Q: A phenylalanine on a helix marks this site on a polymerase nucleotidyl transferase domain-containing protein from Oceanospirillaceae. The target sequence is: MTEDRLMLTLIEHNRSRIIDACQQFQVQRLSLFGSAATDQFNEQASDIDLLVEFNAQLKPTEYSACYFGLLSHLEVLLDRDIDLLTRSSLKNPYLKASIESTQQVLFDAA

The starting nanobody, numbered sequentially rather than by an antibody scheme, is: QVQLQESGGGLVQAGGSLRLSCAASGNISRLSAMGWYRQAPGKEREFVAAISGDGITLYADSVKGRFTISRDNAKNTVYLQMNSLKPEDTAVYYCASYRGGYWGQGTQVTVSS

Backbone model:
């Protein structure tokens, strides 16, 4: 049994609450990406790696409140440490392409 | 398996400045968002400031404009620059993961009038 399969089961169990959190914190898109997207993931206990894109119309202060609100909410909900990356923070185009090709979309407001 | 160590506390006059440091070691991938919290005697621990891995910041209203959180990812260190200090800023300051799952031991900041 792989760590990715255990993580997907946790996500599926909580799917409706994750969607509710995304709506609450103005998420445009939320994706799960696995260790195959980065070679840096080497933990015995799984962290949850998420890629987030927020509503583009958010002001900087609203953006910060939504980022930290989402992070805090999901860490409580899933009882796991979460590595929450923003799409705008992906500067390396090779890494960005790798994540985008391996990601599993959990929520898409569009 | 994450260890956090604060430093930089001390005694300072009102109006003065201090810079706190928080060095992180261990499996630091779990520290993408970090924060500073404080606890004055007889009071509950309160949020001061937070910073994400990519530099998104959040401040408590009581410190906005006076305190600045920053990070140096090459050193795995988070800083809190505290300017225009007031006696009411006197507290033990803790570095923590933003949700509060990992905490340092704290560093005392005392602001005298």
């Amino acid at each position: 049994m792989t760590e990715d399969r255990l993580m997907l089961t946790l996500i599926e169990h909580n799917r409706s609450r994750i969607i509710d959190a995304c709506q609450q914190f103005q998420v445009q898109r939320l994706s799960l990406f696995g260790s195959a997207a980065t070679d840096q993931f080497n933990e015995q206990a799984s962290d949850i790696d998420l890629l987030v894109e927020f509503n583009a119309q958010l002001k900087p202060t609203e953006y910060s409140a939504c980022y930290f609100g989402l992070l805090s909410h999901l860490e409580v909900l899933l009882d796991r440490d979460i590595d929450l990356l923003t799409r705008s923070s992906l500067k390396n185009p090779y890494l960005k392409a790798s994540i985008e090709s391996t990601q599993q979309v959990l929520f898409d407001a569009a | 398996q994450v260890q956090l160590q604060e430093s930089g506390g001390g005694l300072v006059q009102a109006g003065g400045s201090l810079r706190l440091s928080c060095a992180a070691s261990g499996n630091i991938s779990r520290l993408s968002a970090m924060g500073w919290y404080r606890q004055a005697p007889g009071k509950e621990r309160e949020f001061v400031a937070a910073i994400s891995g990519d530099g998104i910041t959040l401040y408590a209203d009581s410190v906005k404009g006076r305190f600045t959180i920053s990070r140096d990812n090459a050193k795995n260190t988070v800083y809190l620059q505290m300017n225009s200090l007031k006696p009411e800023d006197t507290a033990v300051y803790y570095c923590a993961s933003y949700r509060g799952g990992y905490w340092g031991q704290g560093t005392q900041v005392t602001v005298s009038s």

How does the binder sit?

A: Its CDR2 and CDR3 loops gather around that residue, the target's Phe68. All structures and outcomes here are model predictions, untested by experiment.

Q: The binder's Asp54, in CDR2, hydrogen-bonds to target Thr86 and rests against Ser89. Does D54G weaken or strengthen binding?

A: It is predicted to weaken it, and no reliable pose emerges. Glycine has no side chain, so a polar anchor is probably lost.

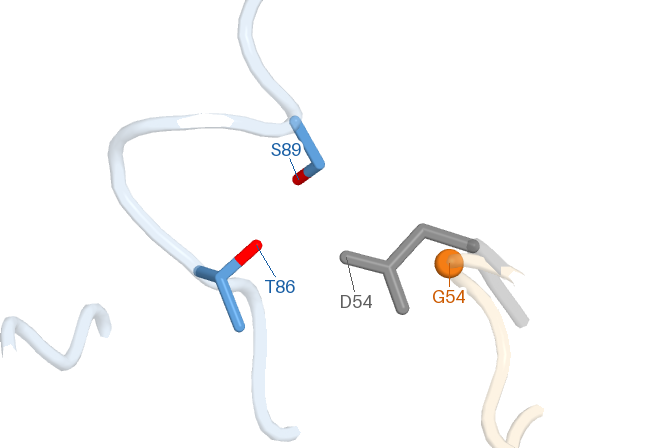
D54G overlaid on the earlier pose near target Thr86 and Ser89, with the old side chain gray, the new orange and target residues blue. Throughout, dashed lines are the polar contacts of just the one model drawn; the text counts only contacts that most of the models share.

Q: Is binding preserved, improved or reduced when D54N replaces that same aspartate?

A: Reduced, in the model, again with no dependable pose. Asparagine has a similar shape, so this arrangement may need aspartate's charge or its paired acceptor oxygens.

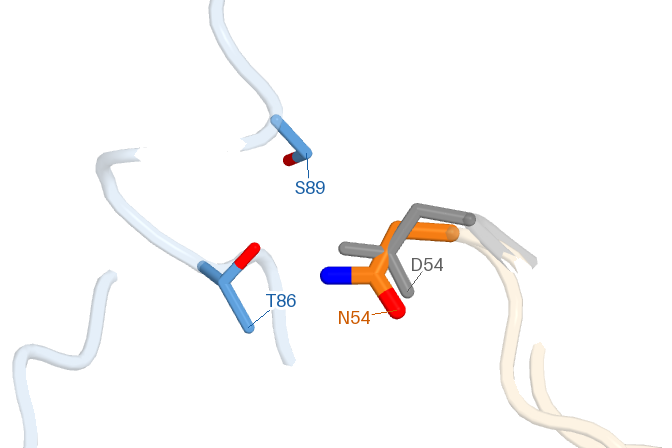
D54N overlaid on the earlier pose near target Thr86 and Ser89.

Q: Leu58, in the binder's CDR2, lies against target Phe68. Is L58K favourable or unfavourable?

A: Favourable, by prediction, and it becomes the current lead. Lysine still touches Phe68, plausibly through its hydrocarbon stem. The pose shifts: binder Ser29 now hydrogen-bonds to target Asp83, and binder Leu31 meets Asp83 and Leu85. The gain may come from this repositioning.

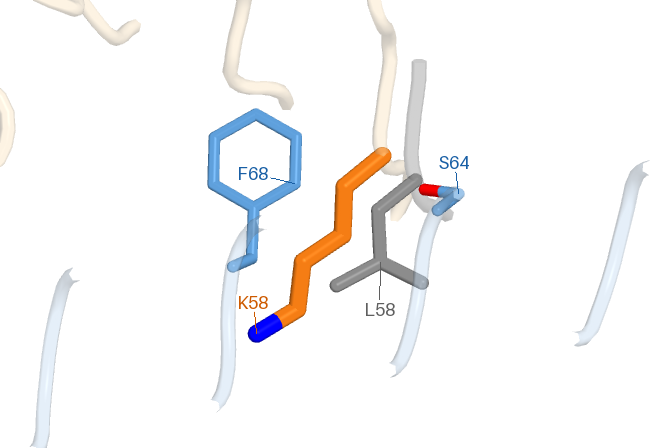
L58K with target Ser64 and Phe68.

Q: In CDR3, binder Tyr98 contacts target Phe68 and Leu71 and hydrogen-bonds to Ser72. Does Y98F strengthen or weaken binding?

A: The model has it weakening. The ring keeps its packing, but the Ser72 bond goes with the hydroxyl. The pose moves, and binder Arg99 trades its salt bridge with target Asp79 for ones with Asp47 and Asp83. The hydroxyl probably helps position the loop.

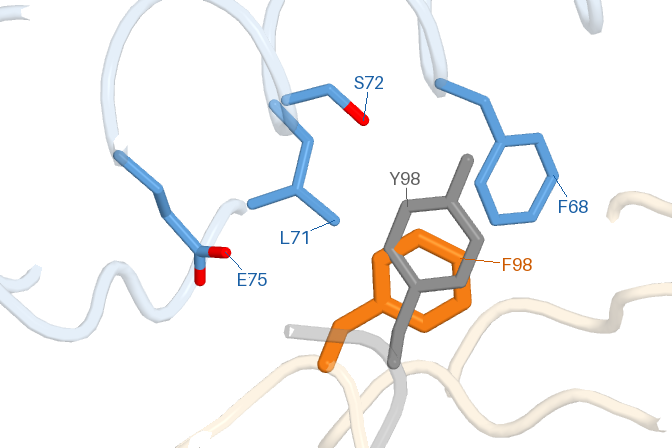
Y98F with target Phe68, Leu71, Ser72 and Glu75.

Q: The binder's Ser52, in CDR2, sits against target Tyr67. Does S52A preserve, improve or reduce binding?

A: Predicted binding is reduced. Alanine still reaches Tyr67, but binder Asp54 loses its bonds to target Ser89 and the Thr86 backbone, and binder Leu31 leaves Asp83. Serine may support the loop shape that Asp54 needs.

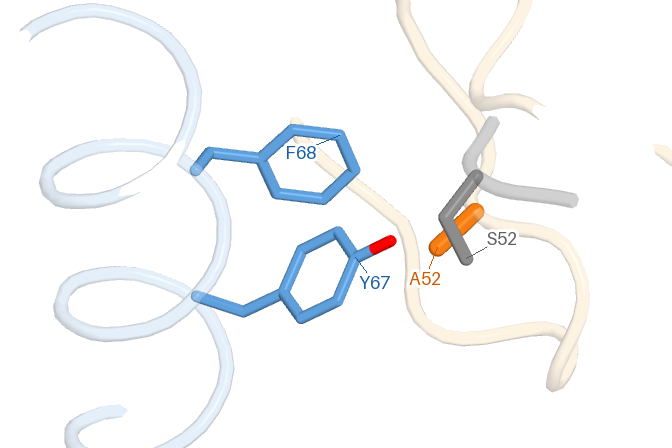
S52A with target Tyr67 and Phe68.

Q: Binder Arg99, in CDR3, lies along target Glu75 and Arg80 and forms salt bridges with Asp79 and Asp81. Is R99H favourable?

A: It is computed to be unfavourable. Histidine touches Glu75 and Asp83 in a shifted pose, without the salt bridges. Shorter and mostly neutral, it seems a poor match for this acidic loop.

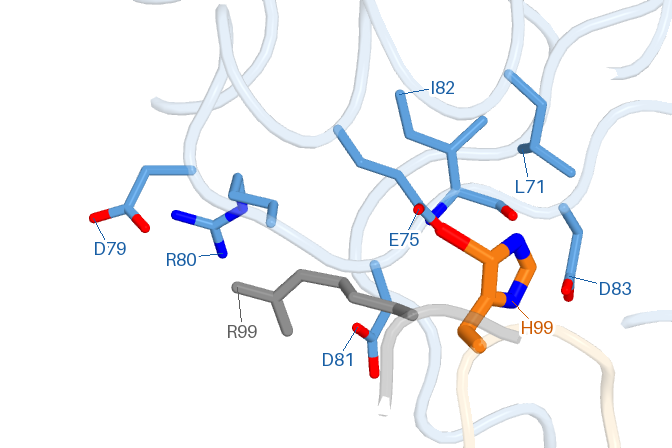
R99H with target Glu75, Asp79, Arg80, Asp81 and Asp83.

Q: This design combines L31S, S32N, D54H and Y98W. In CDR1, Leu31 contacts target Asp83 and Leu85, while Ser32 grazes Asp83. Asp54 bonds to target Thr86 and Ser89, and Tyr98 meets Phe68, Leu71 and Ser72. Weaker or stronger?

A: Much weaker, the model says, with no trustworthy pose. No one substitution can be singled out as the cause.

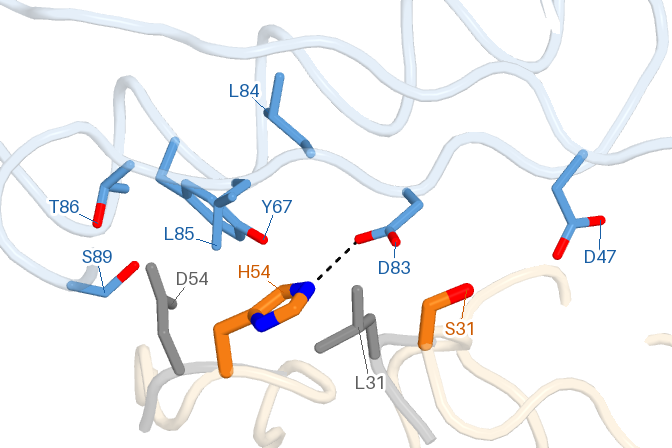
D54H and L31S with target Asp83, Leu85, Thr86 and Ser89.

Q: With binder Asp54 bonded to target Thr86 and Ser89, is binding preserved, improved or reduced by D54Y?

A: Greatly reduced, by prediction, and the complex finds no settled arrangement. A bulky, neutral ring probably cannot reproduce aspartate's short-range bonds.

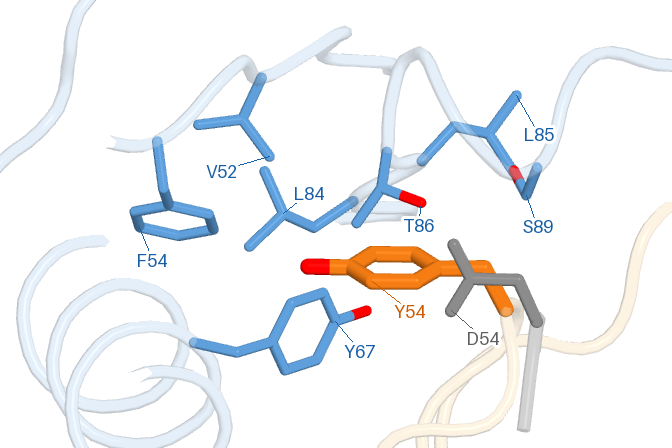
D54Y overlaid on the earlier pose near target Tyr67, Leu85, Thr86 and Ser89.

Q: The binder's Ser32 only brushes target Asp83. Is S32T favourable or unfavourable?

A: Neither; it looks neutral in the model, and the current lead keeps serine. Threonine retains a hydroxyl and hydrogen-bonds to Asp83, but an exposed bond may add little over bonding to water.

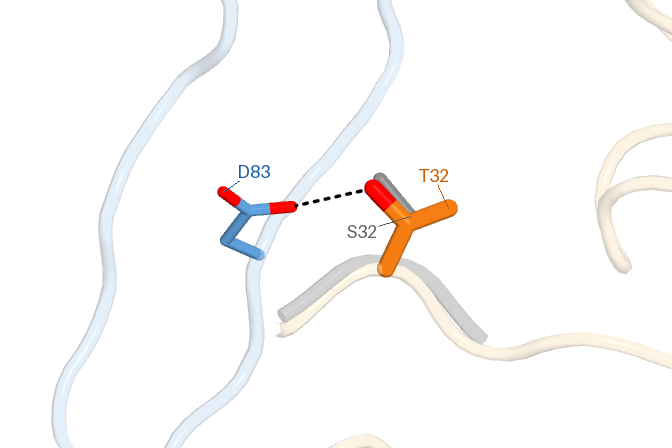
S32T with target Asp83.

Q: Take S52A, G53K, D54H and Y98W together. Ser52 touches target Tyr67, and Gly53 has no lasting contact. Asp54 bonds to target Thr86 and Ser89, and Tyr98 meets Phe68, Leu71 and Ser72. Does the set weaken or strengthen binding?

A: It is expected to strengthen it, and all four enter the current lead. Ala52 contacts target Tyr67 and Phe68. Lys53 forms a salt bridge with Asp83, while His54 hydrogen-bonds to Asp83 and leans on Leu85. Trp98 keeps tyrosine's partners, its ring NH able to bond to Ser72.

Binder Ser29 and Leu31 lose their hold, while Ser32 gains target Leu71 and Glu75. CDR2 appears to have taken over Asp83 from CDR1. The credit belongs to the combination, especially as S52A alone is predicted to hurt.

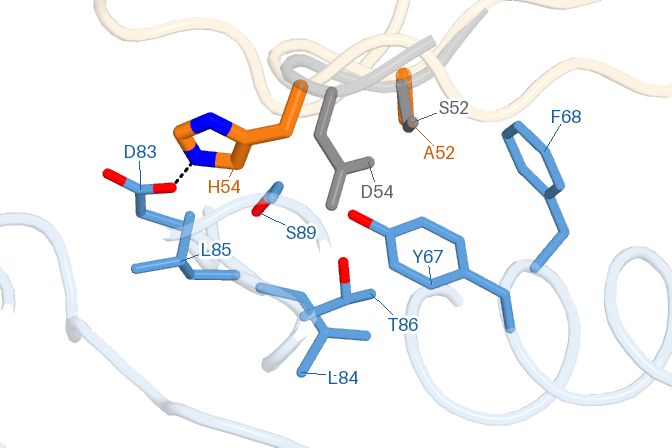
D54H and S52A with target Tyr67, Phe68, Asp83, Leu85 and Thr86.

Q: I51F, H54W, I56M and T57E all lie in CDR2. Ile51 skims target Phe68, His54 holds Asp83 and Leu85, Ile56 touches Tyr63 and Tyr67, and Thr57's backbone bonds to Ser64. Is binding preserved, improved or reduced?

A: Sharply reduced in the prediction, with no credible pose. The added bulk may crowd the loop, though the individual effects cannot be separated.

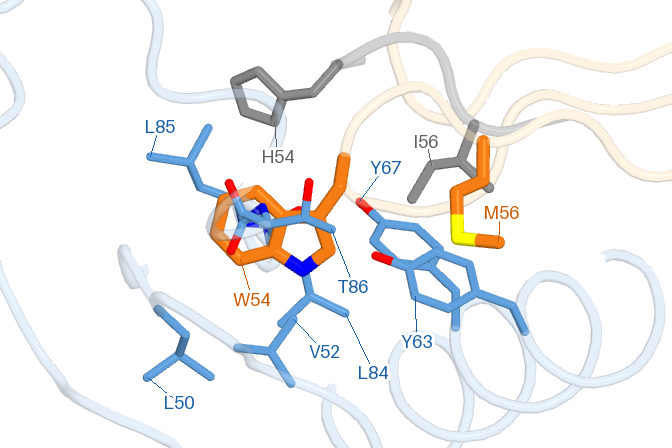
H54W and I56M overlaid on the earlier pose near target Tyr63, Tyr67, Leu85 and Thr86.

Q: Consider A50I, H54G, K58I and R99G. Ala50 and Lys58 touch target Phe68, His54 holds Asp83 and Leu85, and Arg99 pairs with Asp79 and Asp81. Favourable or unfavourable?

A: Strongly unfavourable, as modelled, and the placement is uncertain. The glycines remove polar anchors while the isoleucines put branched side chains beside Phe68; any of these could contribute.

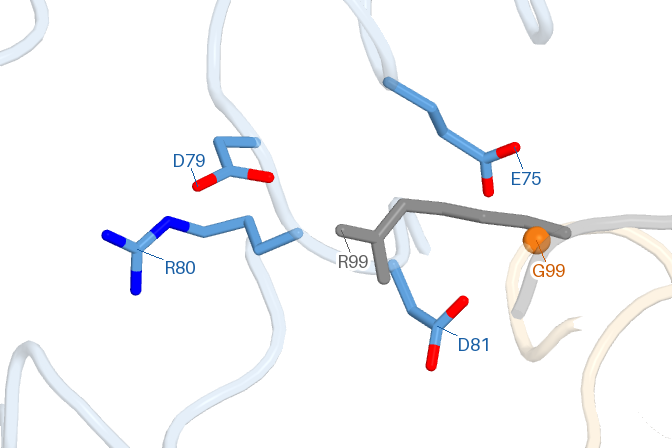
R99G overlaid on the earlier pose near target Glu75, Asp79, Arg80 and Asp81.

Q: Binder His54 bonds to target Asp83 and touches Leu85. Does H54D, restoring the starting residue, weaken or strengthen binding?

A: It greatly weakens predicted binding. Aspartate bonds to target Thr86 instead, and binder Ser32 leaves Glu75 for the backbone of Ile82 and Leu84. With CDR2 now engaging Asp83, an acid here is probably unwelcome. The preferred residue seems to depend on its neighbours.

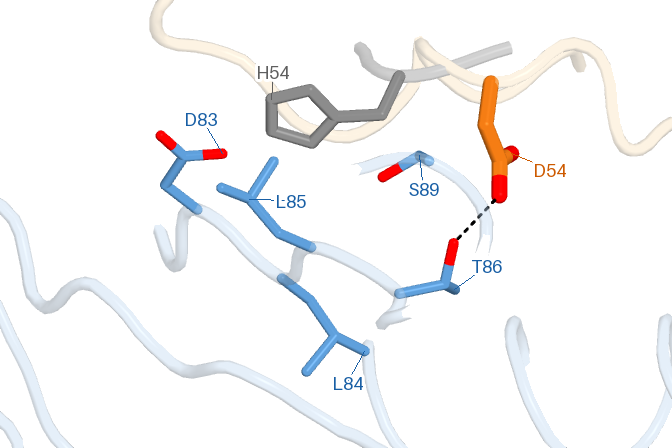
H54D with target Asp83, Leu85, Thr86 and Ser89.

Q: Binder Lys53 makes a salt bridge with target Asp83. Is binding preserved, improved or reduced following K53H?

A: The model predicts a large reduction. Histidine hardly reaches Asp83 or Leu85. Binder His54 also lets go of Asp83, moving to target Tyr67 and Thr86, and binder Ser32 loses Glu75. Lysine's reach and charge likely hold this arrangement together.

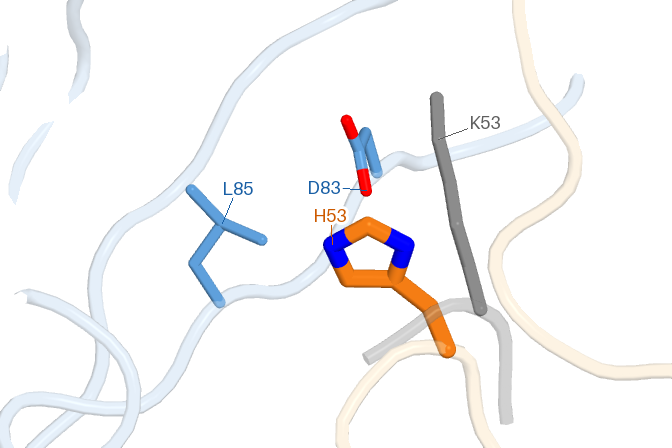
K53H with target Asp83 and Leu85.

Q: Binder Ser32 rests on target Leu71 and hydrogen-bonds to Glu75. Is S32G favourable or unfavourable?

A: Highly unfavourable, by computation. Glycine keeps no stable contact, and a new salt bridge from binder Arg30 to target Asp47 does not compensate. Serine's hydroxyl appears to matter in this pose, and glycine may also loosen CDR1.

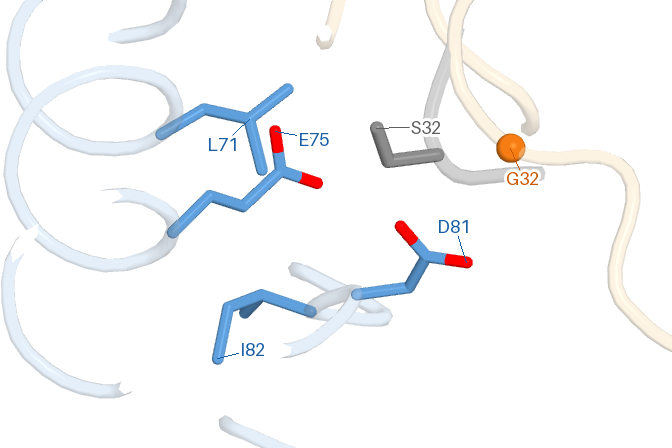
S32G with target Leu71, Glu75, Asp81 and Ile82.

Q: Gly101, in the binder's CDR3, has no consistent target contact. Does G101E weaken or strengthen binding?

A: It is predicted to strengthen it, and this design becomes the current lead. The glutamate's own surroundings do not explain why, since it sits near the like-charged target Asp81. Binder Ser32, however, gains side-chain and backbone bonds to Asp81, while His54 loses some packing against Asp83. The benefit may be indirect.

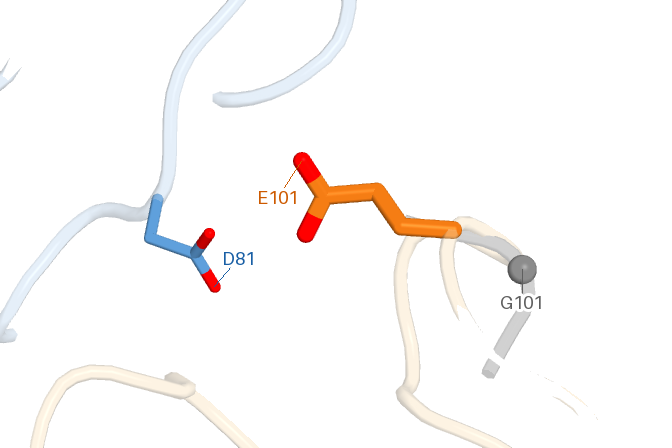
G101E with target Asp81.

Q: Binder Ile56 lies against target Tyr67. Is binding preserved, improved or reduced with I56V?

A: Preserved, in the model, so isoleucine stays. Valine touches target Tyr63, Tyr67 and Phe68. Either branched hydrophobic side chain seems adequate for this aromatic surface.

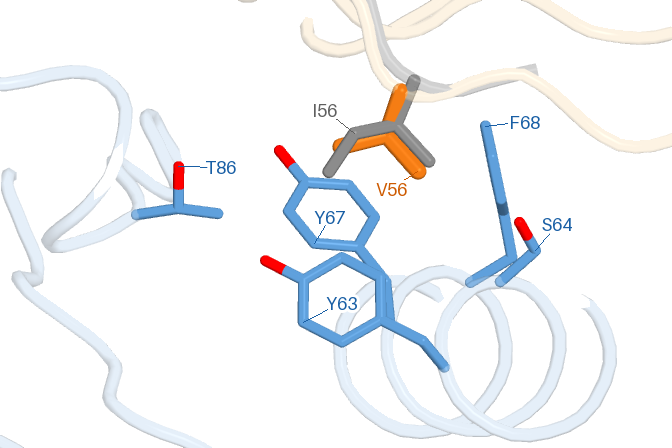
I56V with target Tyr63, Tyr67 and Phe68.

Q: Which design comes out best overall?

A: The one carrying S52A, G53K, D54H, L58K, Y98W and G101E. Its predicted binding is far better than the starting design's, and its interface is modelled with confidence.

Its sequence is: QVQLQESGGGLVQAGGSLRLSCAASGNISRLSAMGWYRQAPGKEREFVAAIAKHGITKYADSVKGRFTISRDNAKNTVYLQMNSLKPEDTAVYYCASWRGEYWGQGTQVTVSS

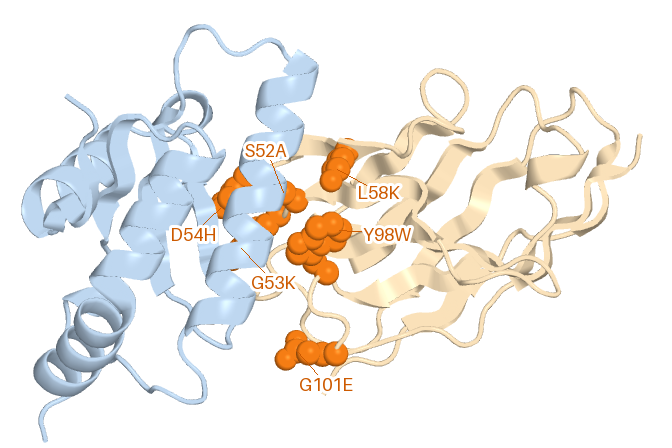
The whole final complex, with the target pale blue, the binder pale orange and side chains that differ from the start as orange spheres.

Q: What does this target want from a binder?

A: The predictions favour nonpolar cover for the target's Tyr67, Phe68 and Leu71. The binder supplies it with Ala50, Ala52, isoleucine or valine at 56, and the stem of Lys58, while Thr57's backbone bonds to target Ser64. Position 98 suits an aromatic residue that can also hydrogen-bond to target Ser72.

Around that centre, they favour positive charges and hydrogen-bond donors facing the target's acids: Lys53 and His54 for Asp83, Arg99 for Asp79 and Asp81, and Ser32 for Glu75 and Asp81. Glu101 is also favoured, though its role is unclear.

They argue against histidine in place of the long cations at 53 and 99, glycine at 32, phenylalanine at 98, and aspartate at 54 once CDR2 faces Asp83. Glycine or a large aromatic at 54 also fares poorly wherever it appears. These preferences depend on the pose, so a substitution is best judged together with its neighbours.